Biochemist: How does a small protein grip a surface crowded with carboxylates, which are costly to take out of water, and interspersed with aromatic and aliphatic side chains? That is the problem at this site on a bacterial polymerase nucleotidyl transferase domain-containing protein.

The target sequence, possibly a single domain, is: MDKGLRGEPVIKEFKRRIEHRFPGELVRLLMFGSHARGEATADSDIDLLAVIRSEDWRRGDDIRDIGYELEIEHGLVLSTQVMSQQQYNGRKASGSTFLANVEREGIAV

The starting minibinder, 92 residues long, is: DEEEEIEELIEEAIELIEELLEEAENGEFDLEDASMSPPARFLFRRFARIVRRLNRSARRRIRKRMRQLYQKASPRSRKLLLFLYRHVTRFQ

Co-folded model of the target and the binder:
């Protein structure tokens, strides 16, 4: 990979805005899907999973709203799923196929 | 048929976005005051109703057009586009 997807300027800005507006909230940010598999085109979604500390679903909306700002500003798609750390651990323990795929192919960004 | 109806709804949604942008440029829509003139409110409600009926693929097409409009938009139109973009995205 030429630059590594973790260095993507939009993803870095996403992390920066989350950390600025909600310090300490972001536990992990994982990229998955076509970009993680090296199959992405210029029009491919950037698929992200944000693991956060808050259990409040409204914080999840706040995180997604930051993604929407960047989507429209940069002309790209950030498809961001948000889970609390507790939800992440619980769904993983329950055998979530989605999380198994993210763990297998995902890249920490 | 259903595919033709979806195409018509997508085009209507895009037309409503453009009409809303024109209302915003004319001062008929102010997001900071959370105020809309009755014509602007009607356009927005119709837009929201259409988007709520569309599938994920159709909503992606509308969002793509909005991203394109944003790049050429004035600051006032950009504020409205972000507001509408959030609404389209949340109806997924």

Structural biologist: All the structures and outcomes here are computed, so every verdict on binding is a prediction from a modeled interface. The target site is mostly helical, with Tyr68 and Ile72 lying among acids such as Asp65, Glu69, Glu71 and Glu73. The binder faces it with helices 3 and 4. Each step edits the reference, meaning the best design so far.

Biochemist: The first step is p.Leu82Tyr, in binder helix 4. What happens?

Structural biologist: Predicted affinity is essentially unchanged. Leu82 rests against target Glu69, and tyrosine keeps that contact while also reaching Tyr68. There seems to be room for a ring, but the added contact brings no evident gain, so leucine stays.

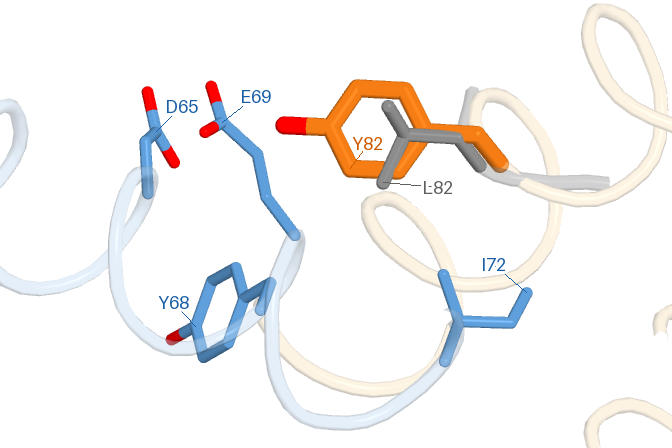
The p.Leu82Tyr edit near target Asp65, Tyr68, Glu69 and Ile72, with the old side chain in gray, the new one in orange and target residues in blue. These views use one predicted model apiece and draw its polar contacts as dashes; the discussion ignores those that don't recur across predictions.

Biochemist: What about p.Met66Tyr/p.Tyr70Leu, both in helix 3?

Structural biologist: The pair is far inferior by the score. In the reference, Met66 only grazes target Ile72, while Tyr70 lies against Ile72 and Glu73. The variant has no reliable placement on the target. Added bulk at 66 or the missing ring at 70 could be responsible.

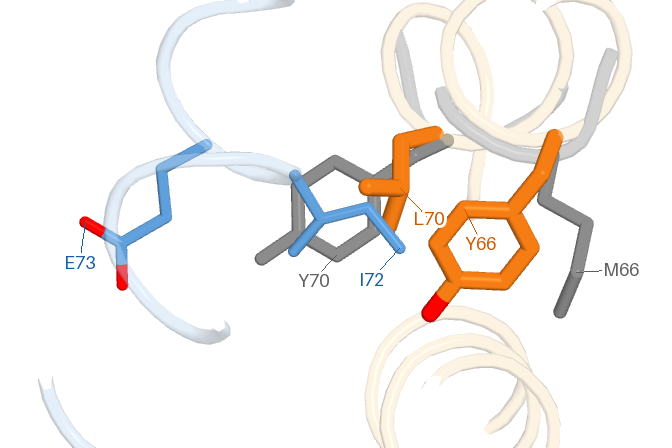
The p.Met66Tyr/p.Tyr70Leu variant overlaid on the reference pose, beside target Ile72 and Glu73.

Biochemist: And p.Tyr85His, in helix 4?

Structural biologist: It is predicted to impair binding. Tyr85 packs against target Tyr68, Glu71 and Ile72, and hydrogen-bonds to Glu71. With histidine, the binding mode becomes uncertain. Its smaller, more polar ring probably cannot both cover the nonpolar surface and reach the carboxylate.

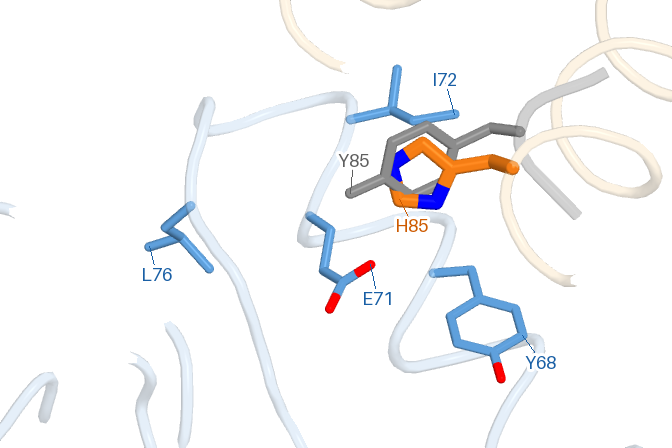
The p.Tyr85His edit with target Tyr68, Glu71, Ile72 and Leu76.

Biochemist: How does the charge reversal p.Arg67Asp fare in helix 3?

Structural biologist: Predicted affinity is much lower. Arg67 lies along target Ile72 and Gly75, a reminder that arginine can serve as a packing residue. The aspartate variant has no dependable pose. I infer that it loses the reach for that packing while bringing negative charge toward an acidic surface.

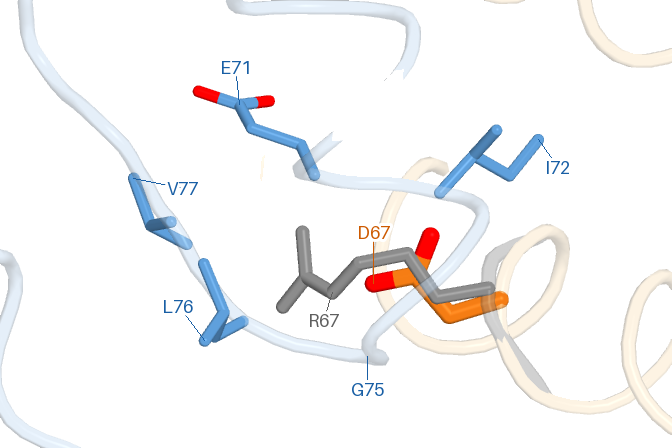
The p.Arg67Asp variant superposed on the reference pose, near target Glu71, Ile72, Gly75, Leu76 and Val77.

Biochemist: One helical turn along, what does p.Gln71Leu do?

Structural biologist: By the score, it is inferior. Binder Gln71 hydrogen-bonds to the backbone of target Ile72 and Glu73, at the end of their helix, where carbonyls often lack partners. A leucine side chain cannot donate hydrogen bonds, which may explain why the variant's docking is uncertain.

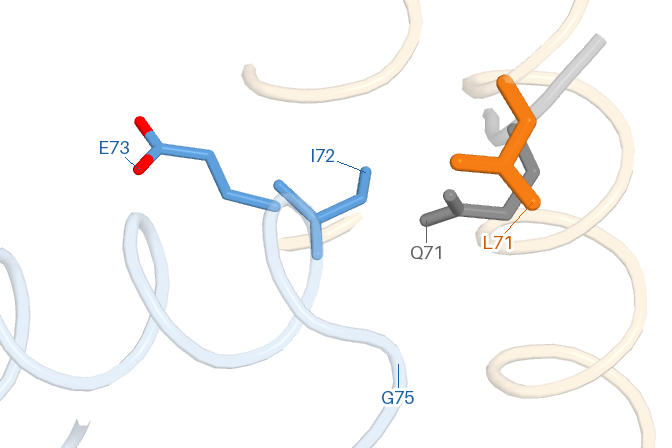
The p.Gln71Leu edit beside target Ile72, Glu73 and Gly75.

Biochemist: Next is p.Tyr70Arg.

Structural biologist: That is predicted to impair binding severely. The tyrosine's packing on target Ile72 and Glu73 gives way to no trustworthy pose at all. Arginine could in principle pair with Glu73, but a flexible cation appears to be a poor substitute for a broad aromatic face.

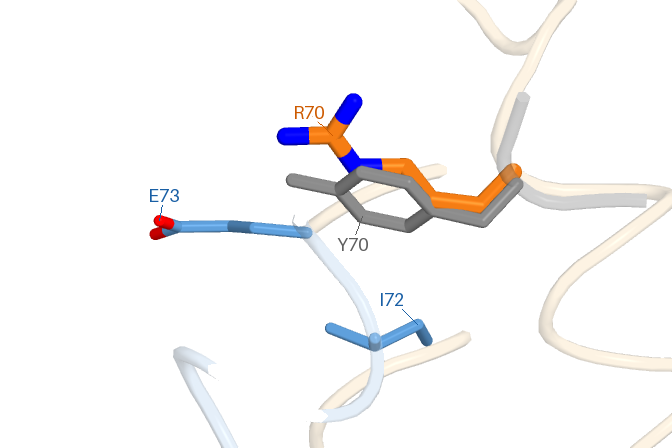
The p.Tyr70Arg edit with target Ile72 and Glu73.

Biochemist: And the combination p.Arg67Ala/p.Tyr70Arg?

Structural biologist: Again, predicted affinity is far lower than the reference's. Both original side chains contact target Ile72, and with both replaced the complex cannot be placed reliably. Since Arg70 alone is already so costly, we learn little about alanine at 67, except that it offers no rescue.

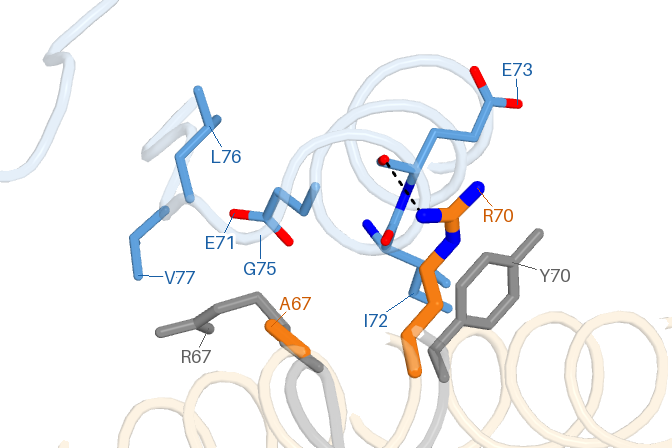
The p.Arg67Ala/p.Tyr70Arg edits near target Glu71, Ile72, Glu73, Gly75, Leu76 and Val77.

Biochemist: What comes of p.Ser77Ala, in helix 4?

Structural biologist: The two designs are about level by the score. Neither serine nor alanine makes a persistent contact with the target, so the hydroxyl seems to matter little. The starting design remains the reference.

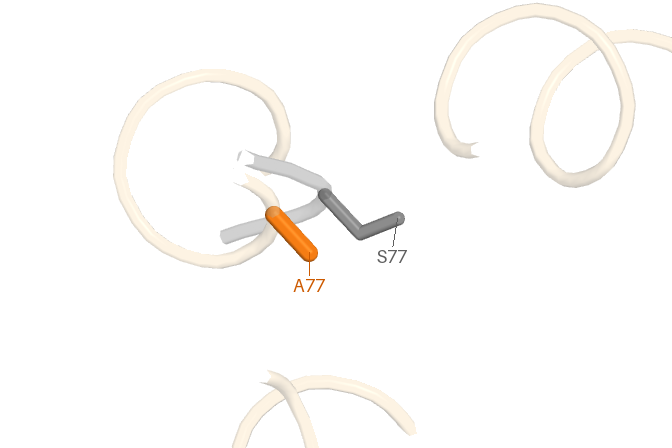
The p.Ser77Ala edit, with no target residue near enough to show.

Biochemist: Further along that helix, how about p.Arg86Ile?

Structural biologist: It is predicted to improve binding. Arg86 packs on target Asp65 and forms a salt bridge with Glu69. Isoleucine gives up the bridge, stays against Asp65 and adds packing on Tyr68, while binder Arg90 gains a salt bridge to target Asp61. Nonpolar contact with the ring may be worth more than an ion pair that competes with water. This variant becomes the reference.

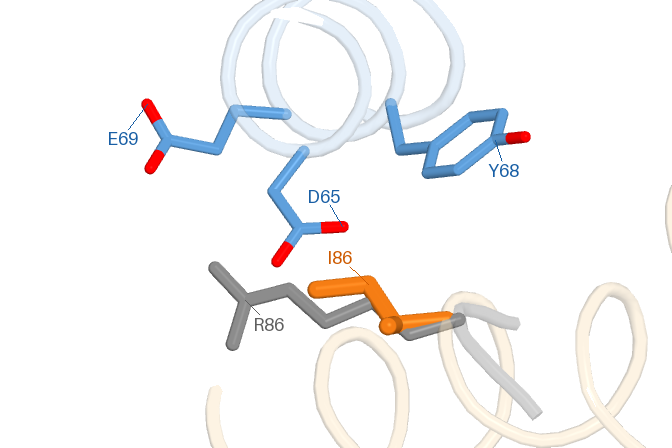
The p.Arg86Ile edit among target Asp65, Tyr68 and Glu69.

Biochemist: With Ile86 in place, what does p.Tyr70Glu/p.Leu82Ile give?

Structural biologist: A much lower predicted affinity. No convincing pose emerges to preserve the contacts of Tyr70 with target Ile72 and Glu73, or of Leu82 with Glu69. Glutamate could be repelled by Glu73, and β-branched isoleucine could fit differently from leucine, but their effects cannot be separated.

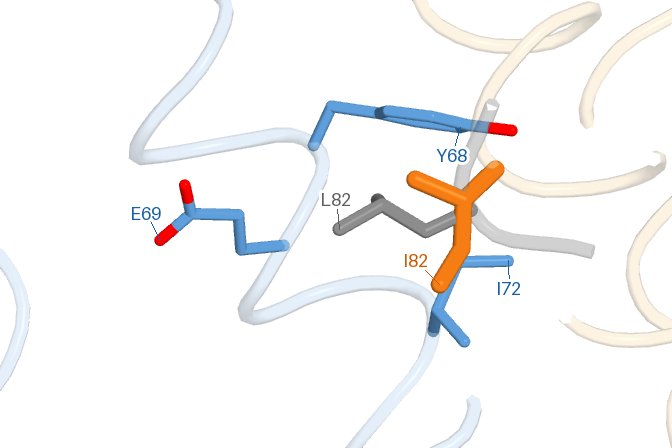
The p.Leu82Ile edit of this pair, with target Tyr68, Glu69 and Ile72.

Biochemist: Then p.Gln71Arg/p.Ile86Glu, with an edit in each helix?

Structural biologist: The score rates that far inferior. Gln71's backbone hydrogen bonds and Ile86's packing on target Asp65 and Tyr68 are both at stake, and the variant's position is unresolved. Arginine may have the wrong geometry for those bonds, and glutamate would put like charge beside Asp65. Either could contribute.

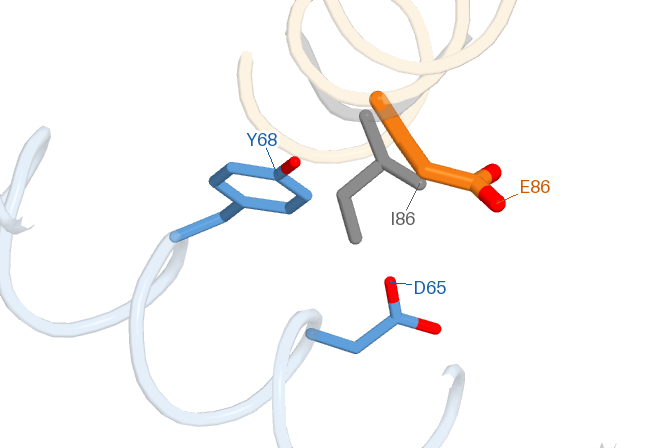
The p.Ile86Glu edit of this pair, overlaid on the reference pose near target Asp65 and Tyr68.

Biochemist: What about the neighboring edits p.Tyr70Glu/p.Gln71Thr?

Structural biologist: Together they are predicted to impair binding greatly. Binder Tyr70 and Gln71 engage the same target residues, Ile72 and Glu73, by packing and hydrogen bonding respectively. The variant lacks a credible pose. Plausibly the acid is unwelcome and threonine too short, though neither edit is isolated.

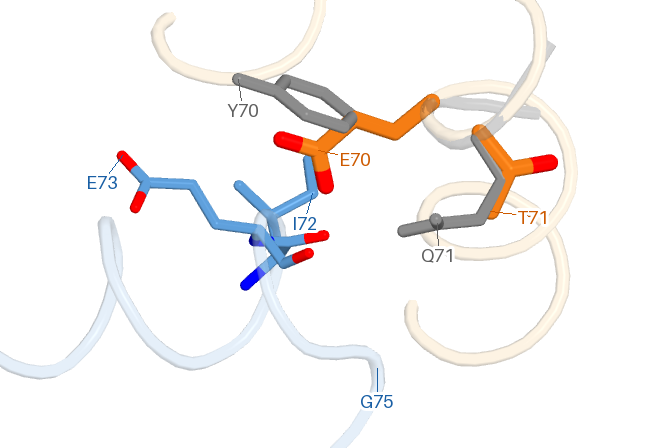
The p.Tyr70Glu/p.Gln71Thr variant set on the reference pose, beside target Ile72, Glu73 and Gly75.

Biochemist: Staying in helix 3, how does p.Met66Leu compare?

Structural biologist: Predicted affinity is much lower. Both methionine and leucine merely brush target Ile72, although binder Arg90 loses its salt bridge to Asp61. These contacts do not readily explain so large a drop. Perhaps methionine's flexible, unbranched chain helps the binder's own helices sit together.

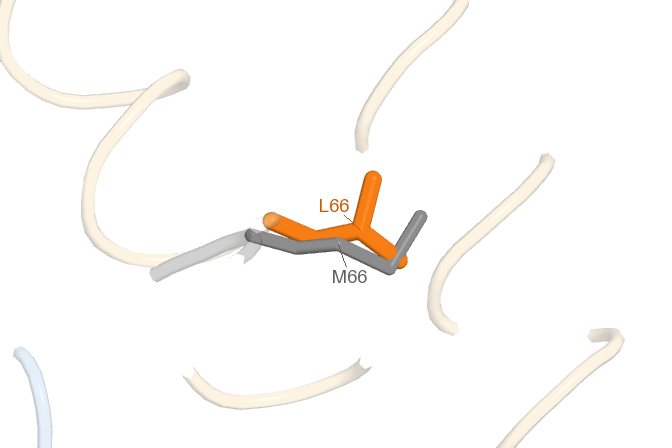
The p.Met66Leu edit, with no target residue within drawing range.

Biochemist: Back in helix 4, what is the result of p.Leu82Met/p.Arg90Gln?

Structural biologist: It is inferior by the score. Met82 extends its packing from target Glu69 to Ile72 and Glu73. Gln90, however, has just a hydrogen bond to Asp65 where arginine forms salt bridges with Asp61 and Asp65. Binder Ile86 also loses its packing on Asp65 and Tyr68. The gains at 82 apparently fail to offset the losses, though neither edit can be blamed alone.

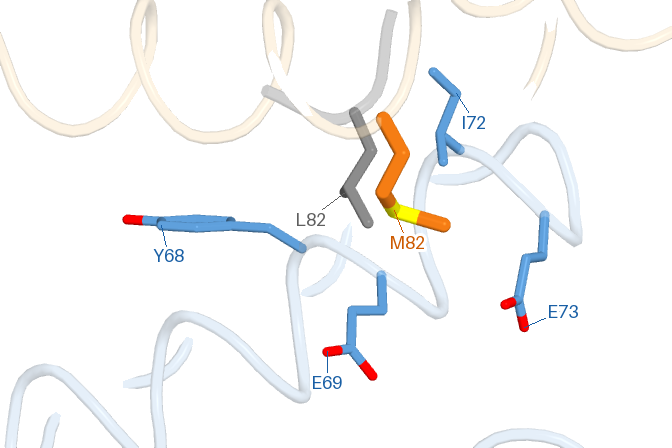
The p.Leu82Met edit of this pair, with target Tyr68, Glu69, Ile72 and Glu73.

Biochemist: And p.Arg90Tyr?

Structural biologist: Predicted affinity is lower. Tyrosine still packs on target Asp61 and hydrogen-bonds to Asp65, but the salt bridges to both are gone. As with glutamine, a neutral donor replaces a cation, which suggests that positive charge matters beside these aspartates.

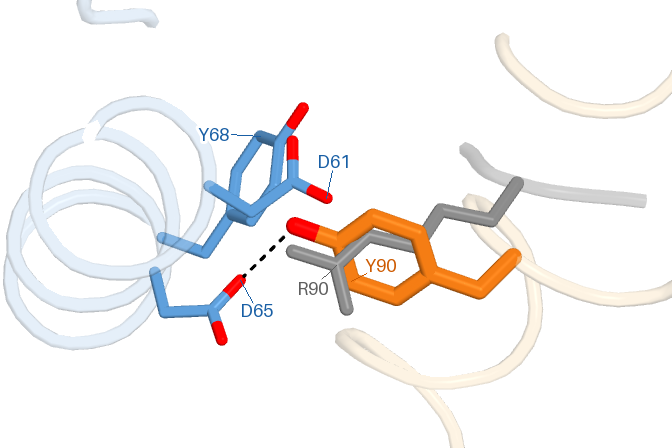
The p.Arg90Tyr edit near target Asp61, Asp65 and Tyr68.

Biochemist: What does p.Leu81Lys/p.Tyr85Asn do in the same helix?

Structural biologist: Binding is predicted to be badly impaired. Leu81 only skims target Ile72, whereas Tyr85 spans Tyr68, Glu71 and Ile72. The variant finds no well-defined placement. Losing the large ring is a likely cause, consistent with the histidine result, but a charge at 81 may also hurt.

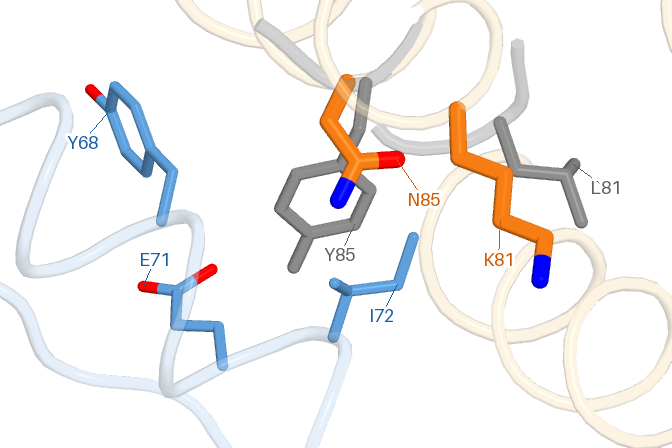
The p.Leu81Lys/p.Tyr85Asn variant superposed on the reference pose, with target Tyr68, Glu71 and Ile72.

Biochemist: And p.Ala58Gly/p.Thr89Ser, in helices 3 and 4 respectively?

Structural biologist: That pair is superior by the score and becomes the reference. Position 58 has no lasting target contact either way, and Ser89 packs on target Tyr68 as threonine does. Binder Arg67 gains packing on Glu71, while Arg90 loses its bridge to Asp61, so that bridge looks dispensable. Removing the methyl groups may let the helices settle slightly differently, but the contacts single out neither edit.

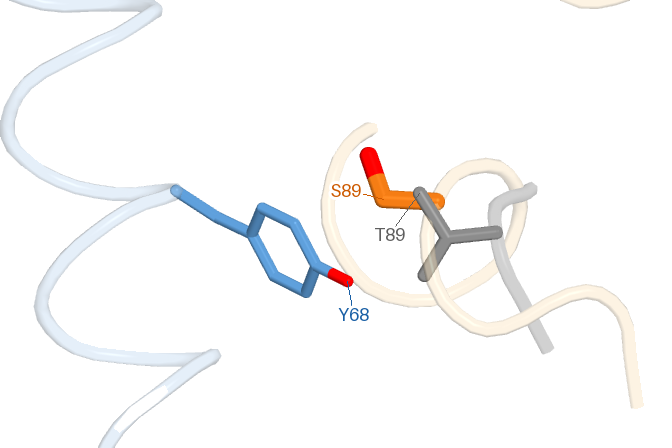
The p.Thr89Ser edit of this pair, beside target Tyr68.

Biochemist: Which design is best overall?

Structural biologist: The one carrying p.Ala58Gly/p.Arg86Ile/p.Thr89Ser. It is far superior to the start by the score, and its interface is predicted with confidence.

Its sequence is: DEEEEIEELIEEAIELIEELLEEAENGEFDLEDASMSPPARFLFRRFARIVRRLNRSGRRRIRKRMRQLYQKASPRSRKLLLFLYIHVSRFQ

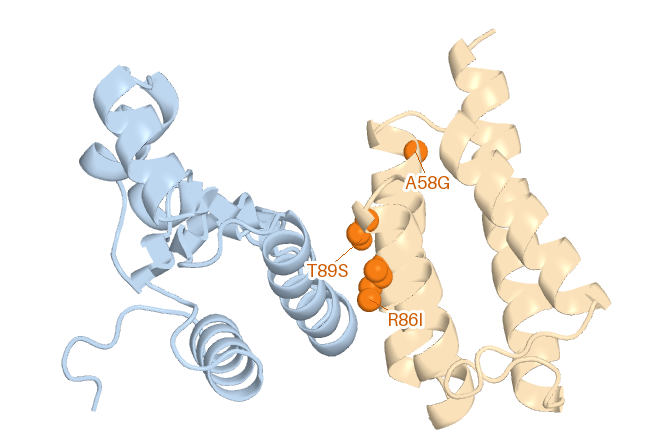
The whole final complex, with the target in pale blue, the binder in pale orange and side chains that differ from the start as orange spheres.

Biochemist: So what does this target want from a binder?

Structural biologist: The predictions favor covering target Tyr68 and Ile72, with polar partners placed selectively around them. In binder helix 3, that means Tyr70's ring against Ile72 and Glu73, Gln71's amide on their backbone, and the long Arg67 across Glu71, Ile72 and Gly75. Met66 is worth keeping despite its slight contact.

In helix 4, they favor Tyr85 for combined packing and hydrogen bonding to target Glu71, and nonpolar Ile86 against Tyr68. A small serine at 89 fits too, though its evidence is shared with Gly58. Position 82 accepts leucine or tyrosine. Arg90 supplies the charge for target Asp65, and Arg60 keeps an untested salt bridge to Asp45.

They disfavor acids facing this acidic site, replacing the tyrosines at 70 and 85, losing the hydrogen-bond donor at 71, and neutralizing 90. Nor do they reward positive charge everywhere: at binder positions 70 and 86, the predictions prefer a side chain that packs.